# Mutating a nanobody against a Thoeris anti-defense 2-like protein

The target was a Thoeris anti-defense 2-like domain-containing protein.

Target sequence: MNIQEATKLAMEKGISIRRENQDVYGILPTNLQRYQCLVVSRHYKKKRQTAAGRWQPSADDLIADDWILDY

Starting nanobody (both chains numbered sequentially): QVQLVESGGGSVQPGESLRLSCQASGRLEDINVTAWYRQAPGKQRELVARIYKYGLEIYGDSAWGRFTISRDNTRNTVYLQMTSLNVEDTAVYYCNGIEYLSPNAEDVDNYWGRGTQVTVSS

All structures and outcomes here were computed, and none was measured in an experiment.

## Trial 1: Asn104Ser

Asn104Ser, in the binder's CDR3, was predicted to leave binding about the same. Asn104 had rested against target Tyr71. The shorter serine made no lasting contact, and neighboring binder Ala105 also lost touch with that ring. These contacts appeared dispensable, and the starting sequence remained the working design.

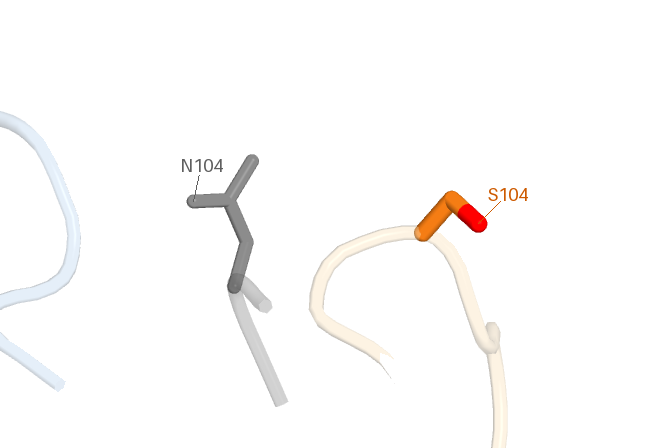
Asn104Ser, with the old binder overlaid on the new pose, the old side chain gray and the new orange; target residues, blue in these close-ups, are too distant to appear. Only one of the repeated predictions is pictured each time, with dashes for its possible hydrogen bonds; the text follows the consensus of the predictions, so the two can differ.

## Trial 2: Glu99Arg

Reversing a CDR3 charge with Glu99Arg made no appreciable difference to predicted binding. Neither side chain engaged the target consistently, which probably explains the indifference to charge. Binder Asn104 lost its contact with target Tyr71, again at no evident cost. The mutation was not kept.

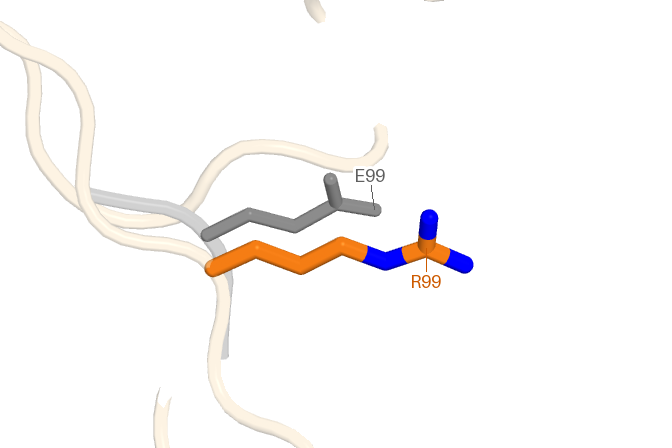
Glu99Arg, with no target residue near enough to be drawn.

## Trial 3: Arg50Asp and Ile58Val

Together, the CDR2 mutations Arg50Asp and Ile58Val were predicted to diminish binding sharply. The variant could not be placed reliably on the target. Ile58 had lain against target Leu28 and Tyr35, and valine, one carbon smaller, may have filled that hydrophobic patch less well. Arg50 had made no persistent target contact, though aspartate both shortened it and reversed its charge. Either mutation could have been responsible, and both were discarded.

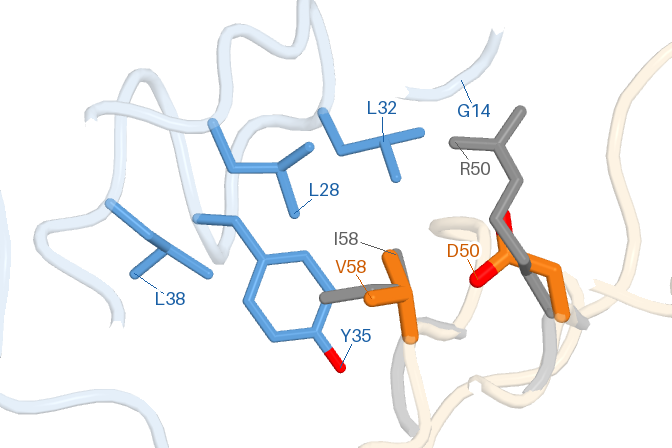
Arg50Asp and Ile58Val, overlaid on the earlier design's pose, with target Gly14, Leu28, Leu32, Tyr35 and Leu38.

## Trial 4: Tyr54Arg and Leu56Met

Predicted binding held steady with Tyr54Arg and Leu56Met, both in CDR2. Tyr54 had leaned on the target strand at Lys47, Arg48 and Gln49. Arginine instead touched His43 and Gln49 and formed hydrogen bonds to the backbone of His43 and Lys46. The backbone-to-backbone hydrogen bond between binder position 54 and target Gln49 survived.

Methionine, long and nonpolar like leucine, kept position 56 against target Gln49 and added Val40. The pair seemed to exchange one workable set of contacts for another, and the working design stayed as it was.

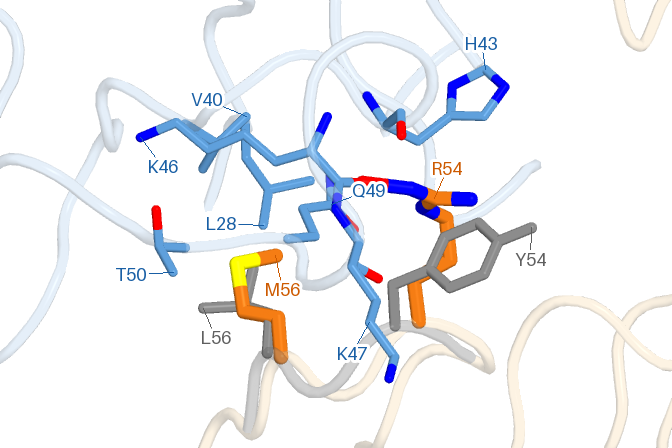
Tyr54Arg and Leu56Met among target Leu28, Val40, His43, Lys46, Lys47, Gln49 and Thr50.

## Trial 5: Pro103Gln

The CDR3 mutation Pro103Gln was predicted to have little effect on binding. The proline's backbone had formed a hydrogen bond with target Tyr71, whereas glutamine simply rested against that residue, and binder Asn104 lost its own contact there. Neither the bond nor proline's rigidity seemed essential. Glutamine was not carried forward.

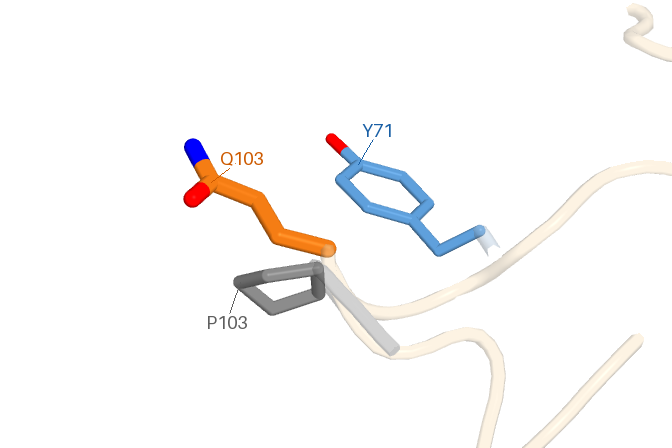
Pro103Gln beside target Tyr71.

## Trial 6: Asp107Lys and Val108Tyr

Asp107Lys and Val108Tyr, adjacent in CDR3, were predicted to boost binding. Asp107 had only grazed target Lys13, and lysine found no regular partner. Val108 had touched Lys13 alone, while the larger tyrosine lay against both Glu12 and Lys13 in the target's helix and made a hydrogen bond to Glu12. Binder Tyr100 also gained a hydrogen bond to the backbone of Lys13.

Tyrosine's reach and hydroxyl offered a plausible explanation, but the charge reversal could also have contributed. Both mutations entered the working design.

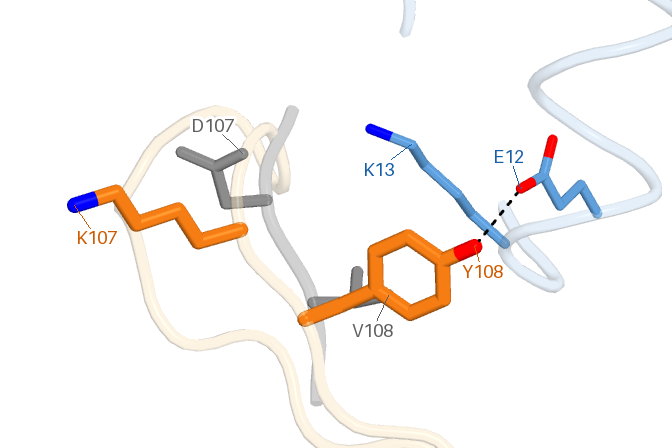
Asp107Lys and Val108Tyr with target Glu12 and Lys13.

## Trial 7: Tyr52Gln and Tyr108Val

Combining Tyr52Gln in CDR2 with the CDR3 reversion Tyr108Val left predicted binding essentially unchanged. Glutamine preserved Tyr52's hydrogen bond to the backbone of target Gly14 but lacked the ring's close fit against Gly14 and Leu28. Val108 retained target Lys13 and gave up Glu12. In the binder's framework, Asp61 lost a hydrogen bond to the backbone of target Gln33.

Unless the mutations offset each other, neither ring was essential, which cast doubt on Tyr108 as the sole source of the previous gain. The working design kept both tyrosines.

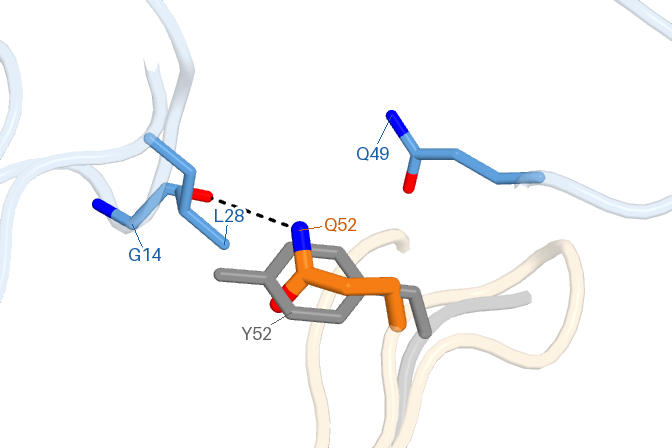
Tyr52Gln with target Gly14, Leu28 and Gln49.

## Trial 8: Leu56Ser

On its own, Leu56Ser in CDR2 was predicted to diminish binding severely. Leucine had sat against Gln49 and Ala51 on the target strand, and with serine no dependable binding orientation emerged. A small polar side chain probably could not cover this surface as leucine did, or as methionine had in trial 4. Leu56 was retained.

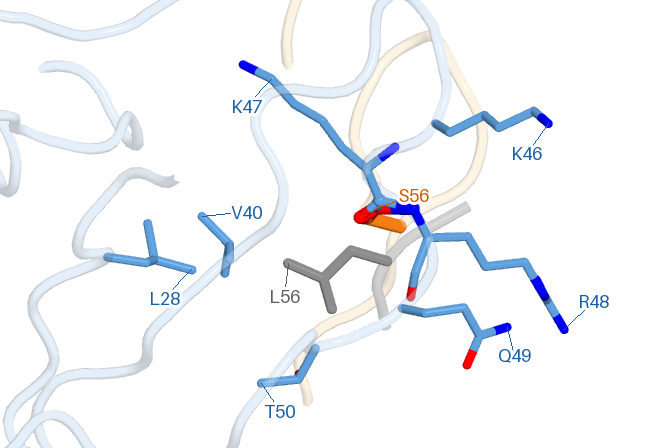
Leu56Ser with target Leu28, Val40 and the stretch from Lys46 to Thr50.

## Trial 9: Tyr100Leu

A boost in binding was predicted for Tyr100Leu in CDR3. Tyrosine had contacted target Lys13 and Ile15 and formed hydrogen bonds to the backbone of Lys13 and Gly14. Leucine gave up those bonds and settled against Ile15 and Tyr71. Nearby, binder Ala105 lost a backbone hydrogen bond to target Lys13 and gained contact with Leu69.

A compact hydrophobic side chain apparently suited the surface formed by Ile15 and Tyr71 well enough to outweigh the lost hydrogen bonds. Leu100 joined the working design.

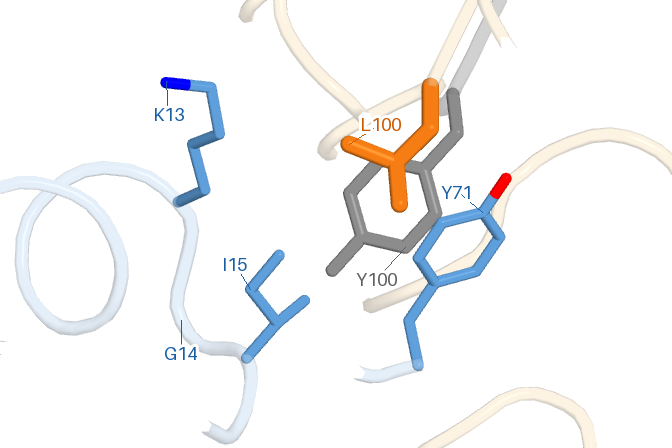
Tyr100Leu with target Lys13, Gly14, Ile15 and Tyr71.

## Trial 10: Arg50His

Arg50His, in CDR2, was predicted to diminish binding greatly. Arginine had merely brushed target Gly14, yet the histidine variant had no convincing placement on the target. So marginal a contact did not explain the loss. Arginine's length or charge may have supported the surrounding binder surface, and this mutation showed that position 50 was sensitive even with Ile58 intact. Arg50 stayed.

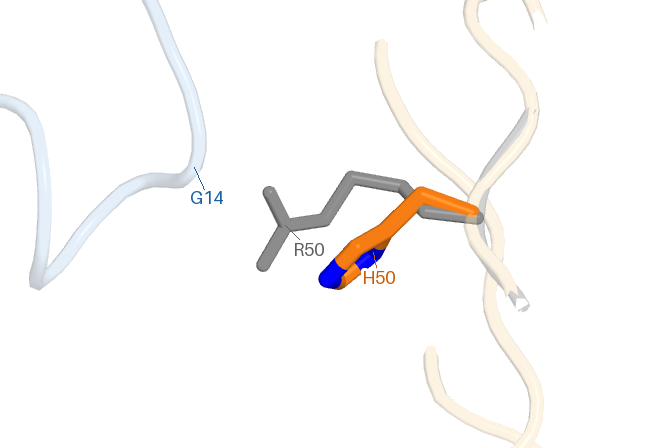
Arg50His, overlaid on the earlier design's pose, with target Gly14.

## Trial 11: Arg50Gly and Tyr108Arg

Predicted binding fell steeply with Arg50Gly in CDR2 and Tyr108Arg in CDR3. Beforehand, Arg50 had skimmed target Gly14, while Tyr108 had touched Lys13 and formed a hydrogen bond to Glu12. Afterward the complex was too uncertain for contacts to be assigned. Removing the side chain at position 50 was the likelier cause, given the histidine result, although a positive charge beside target Lys13 could also have hurt. Neither mutation was kept.

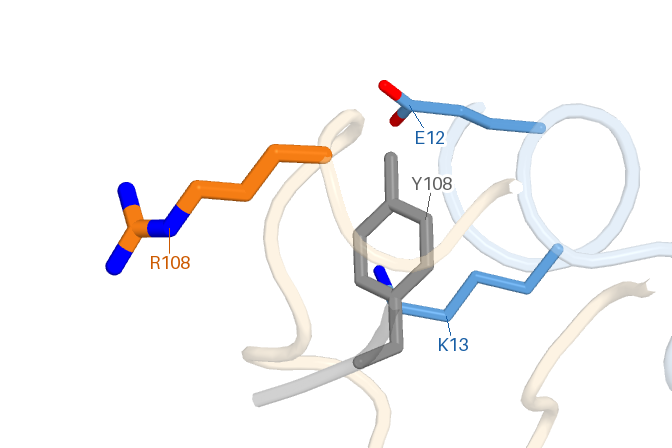
Tyr108Arg, overlaid on the earlier design's pose, with target Glu12 and Lys13.

## Trial 12: Ala105Met

Lengthening a CDR3 side chain with Ala105Met was predicted to boost binding. Alanine had reached target Leu69 and Tyr71, and methionine extended that coverage to Ile15 and Asp70. Its flexible, nonpolar chain probably filled more of the patch already occupied by binder Leu100.

The surroundings also shifted. Binder Ser102 and Pro103 lost backbone hydrogen bonds to target Tyr71, while Asn32 in CDR1 gained one and came to rest against that residue. Binder Tyr54 picked up contact with target Gln49. Met105 became part of the working design.

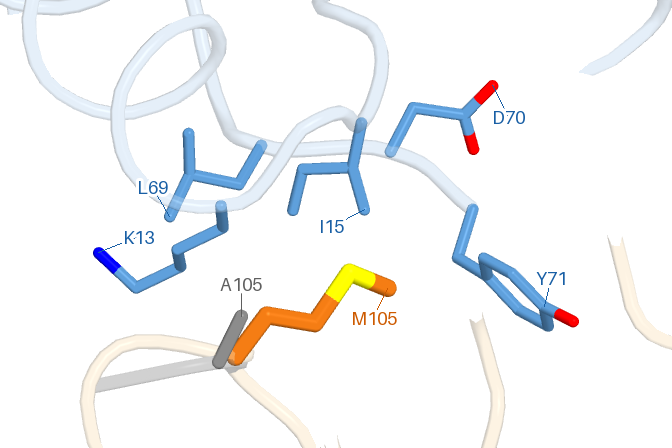
Ala105Met with target Lys13, Ile15, Leu69, Asp70 and Tyr71.

## Trial 13: Leu56Ile

Leu56Ile, a swap between isomers in CDR2, was predicted to diminish binding substantially. Leucine had contacted target Val40, Gln49, Thr50 and Ala51, and isoleucine kept all but Ala51. Binder Asp61 also came away from target Leu32 and Gln33, losing its hydrogen bond to the latter's backbone.

Hydrophobicity alone was evidently insufficient. Isoleucine branches closer to the backbone than leucine, and methionine does not branch at all, so its shape may have disturbed how CDR2 sat along the strand. The mutation was dropped.

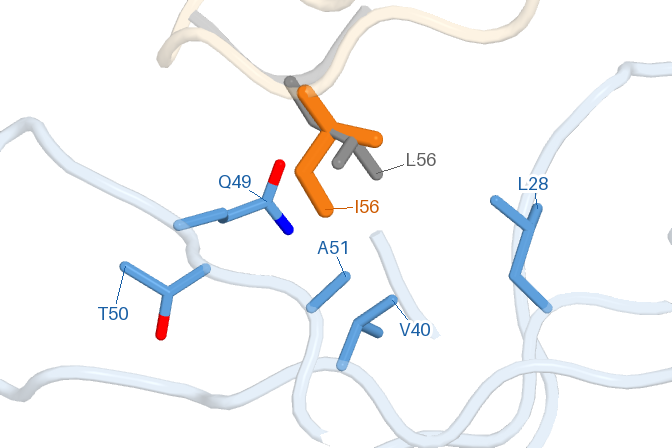
Leu56Ile with target Leu28, Val40, Gln49, Thr50 and Ala51.

## Trial 14: Ile98Lys and Tyr108Val

The CDR3 pair Ile98Lys and Tyr108Val brought a large drop in predicted binding. Ile98 had lain against target Lys13, whereas lysine only grazed Glu12. Position 108 touched Lys13 with either side chain. Binder Asn32 lost its hold on target Tyr71, and Tyr52 lost its hydrogen bond to the Gly14 backbone. New backbone hydrogen bonds from binder Met105 to Tyr71 and Glu106 to Lys13, plus a contact between Tyr54 and target His43, did not compensate.

Since Val108 had been tolerated in trial 7, suspicion fell on placing Lys98 near another positive charge, though that mutation was not isolated. The working design was unchanged.

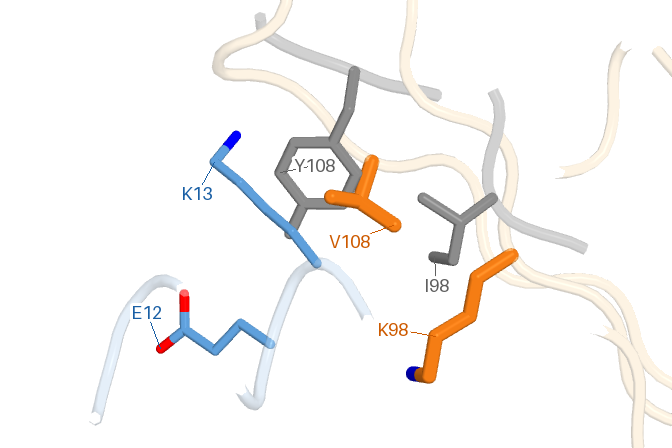
Ile98Lys and Tyr108Val with target Glu12 and Lys13.

## Trial 15: Glu99Arg and Glu106Thr

No meaningful change in binding was predicted for Glu99Arg with Glu106Thr, both in CDR3. Position 99 again stayed clear of regular target contact, and position 106 only skirted target Lys13 and Leu69 as either glutamate or threonine. Both side chains seemed peripheral, and the mutations were not adopted.

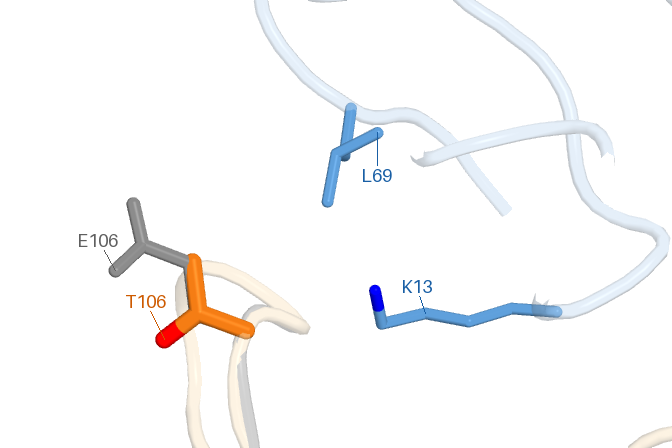
Glu106Thr with target Lys13 and Leu69.

## Trial 16: Val33Ile and Ile98Lys

Val33Ile in CDR1, paired with Ile98Lys in CDR3, was predicted to diminish binding. Valine had lightly touched target Lys13, Gly14, Ile15 and Tyr71, and isoleucine pressed more firmly on Gly14 and Tyr71. Lys98 stayed against target Lys13, as Ile98 had. Binder Glu106 gained a backbone hydrogen bond to Lys13, but Leu100 lost contact with target Ile15.

The bulkier Ile33 may have crowded Leu100, or Lys98 may have been repelled by Lys13. Both variants containing Lys98 fared worse, but each had a second mutation. Neither change was kept.

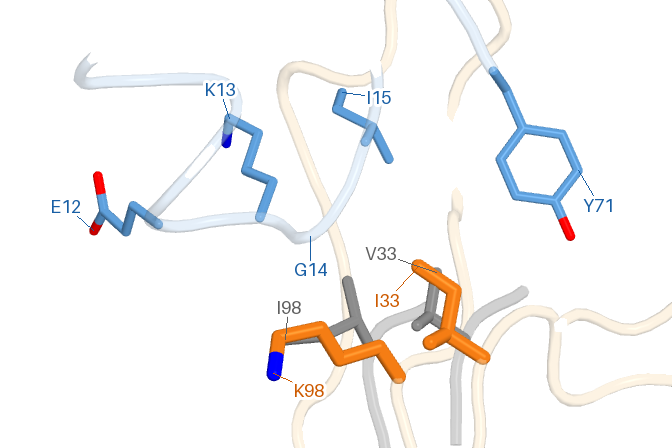
Val33Ile and Ile98Lys with target Glu12, Lys13, Gly14, Ile15 and Tyr71.

## The final design

The best design came from trial 12 and carried Tyr100Leu, Ala105Met, Asp107Lys and Val108Tyr, all in CDR3. It was predicted to bind far better than the starting nanobody, with moderate confidence in the modelled interface.

Final sequence: QVQLVESGGGSVQPGESLRLSCQASGRLEDINVTAWYRQAPGKQRELVARIYKYGLEIYGDSAWGRFTISRDNTRNTVYLQMTSLNVEDTAVYYCNGIELLSPNMEKYDNYWGRGTQVTVSS

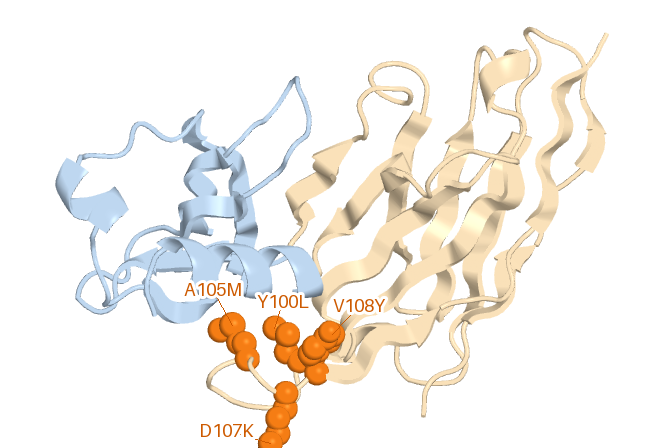
The final complex, with the target pale blue, the binder pale orange and the side chains that differ from the start as orange spheres.

## What the predictions favored against this target

The predictions favored nonpolar side chains over the target patch of Ile15, Leu69 and Tyr71: a compact leucine at binder position 100 and a longer methionine at 105. Against target Lys13, they favored keeping Ile98 and avoiding lysine there. Lys107 and Tyr108 helped as a pair, although Tyr108's hydrogen bond to Glu12 was absent from the final model.

Along the target strand from Gln49 to Ala51, binder position 56 favored leucine, with methionine tolerated alongside Arg54. Serine and isoleucine were both costly. Binder Arg50 was best left alone despite its minimal contact, since every variant replacing it fared much worse.

The rest of the modelled interface relied on binder Tyr52 hydrogen bonding to the Gly14 backbone, a job glutamine could also do, and on position 54 pairing its backbone with Gln49. Hydrophobic Ile58 covered target Leu28 and Tyr35, while Tyr59, Asp61 and Trp64 met the target loop from Leu32 to Tyr35. The substitutions tried at binder positions 99, 103, 104 and 106 changed predicted binding little.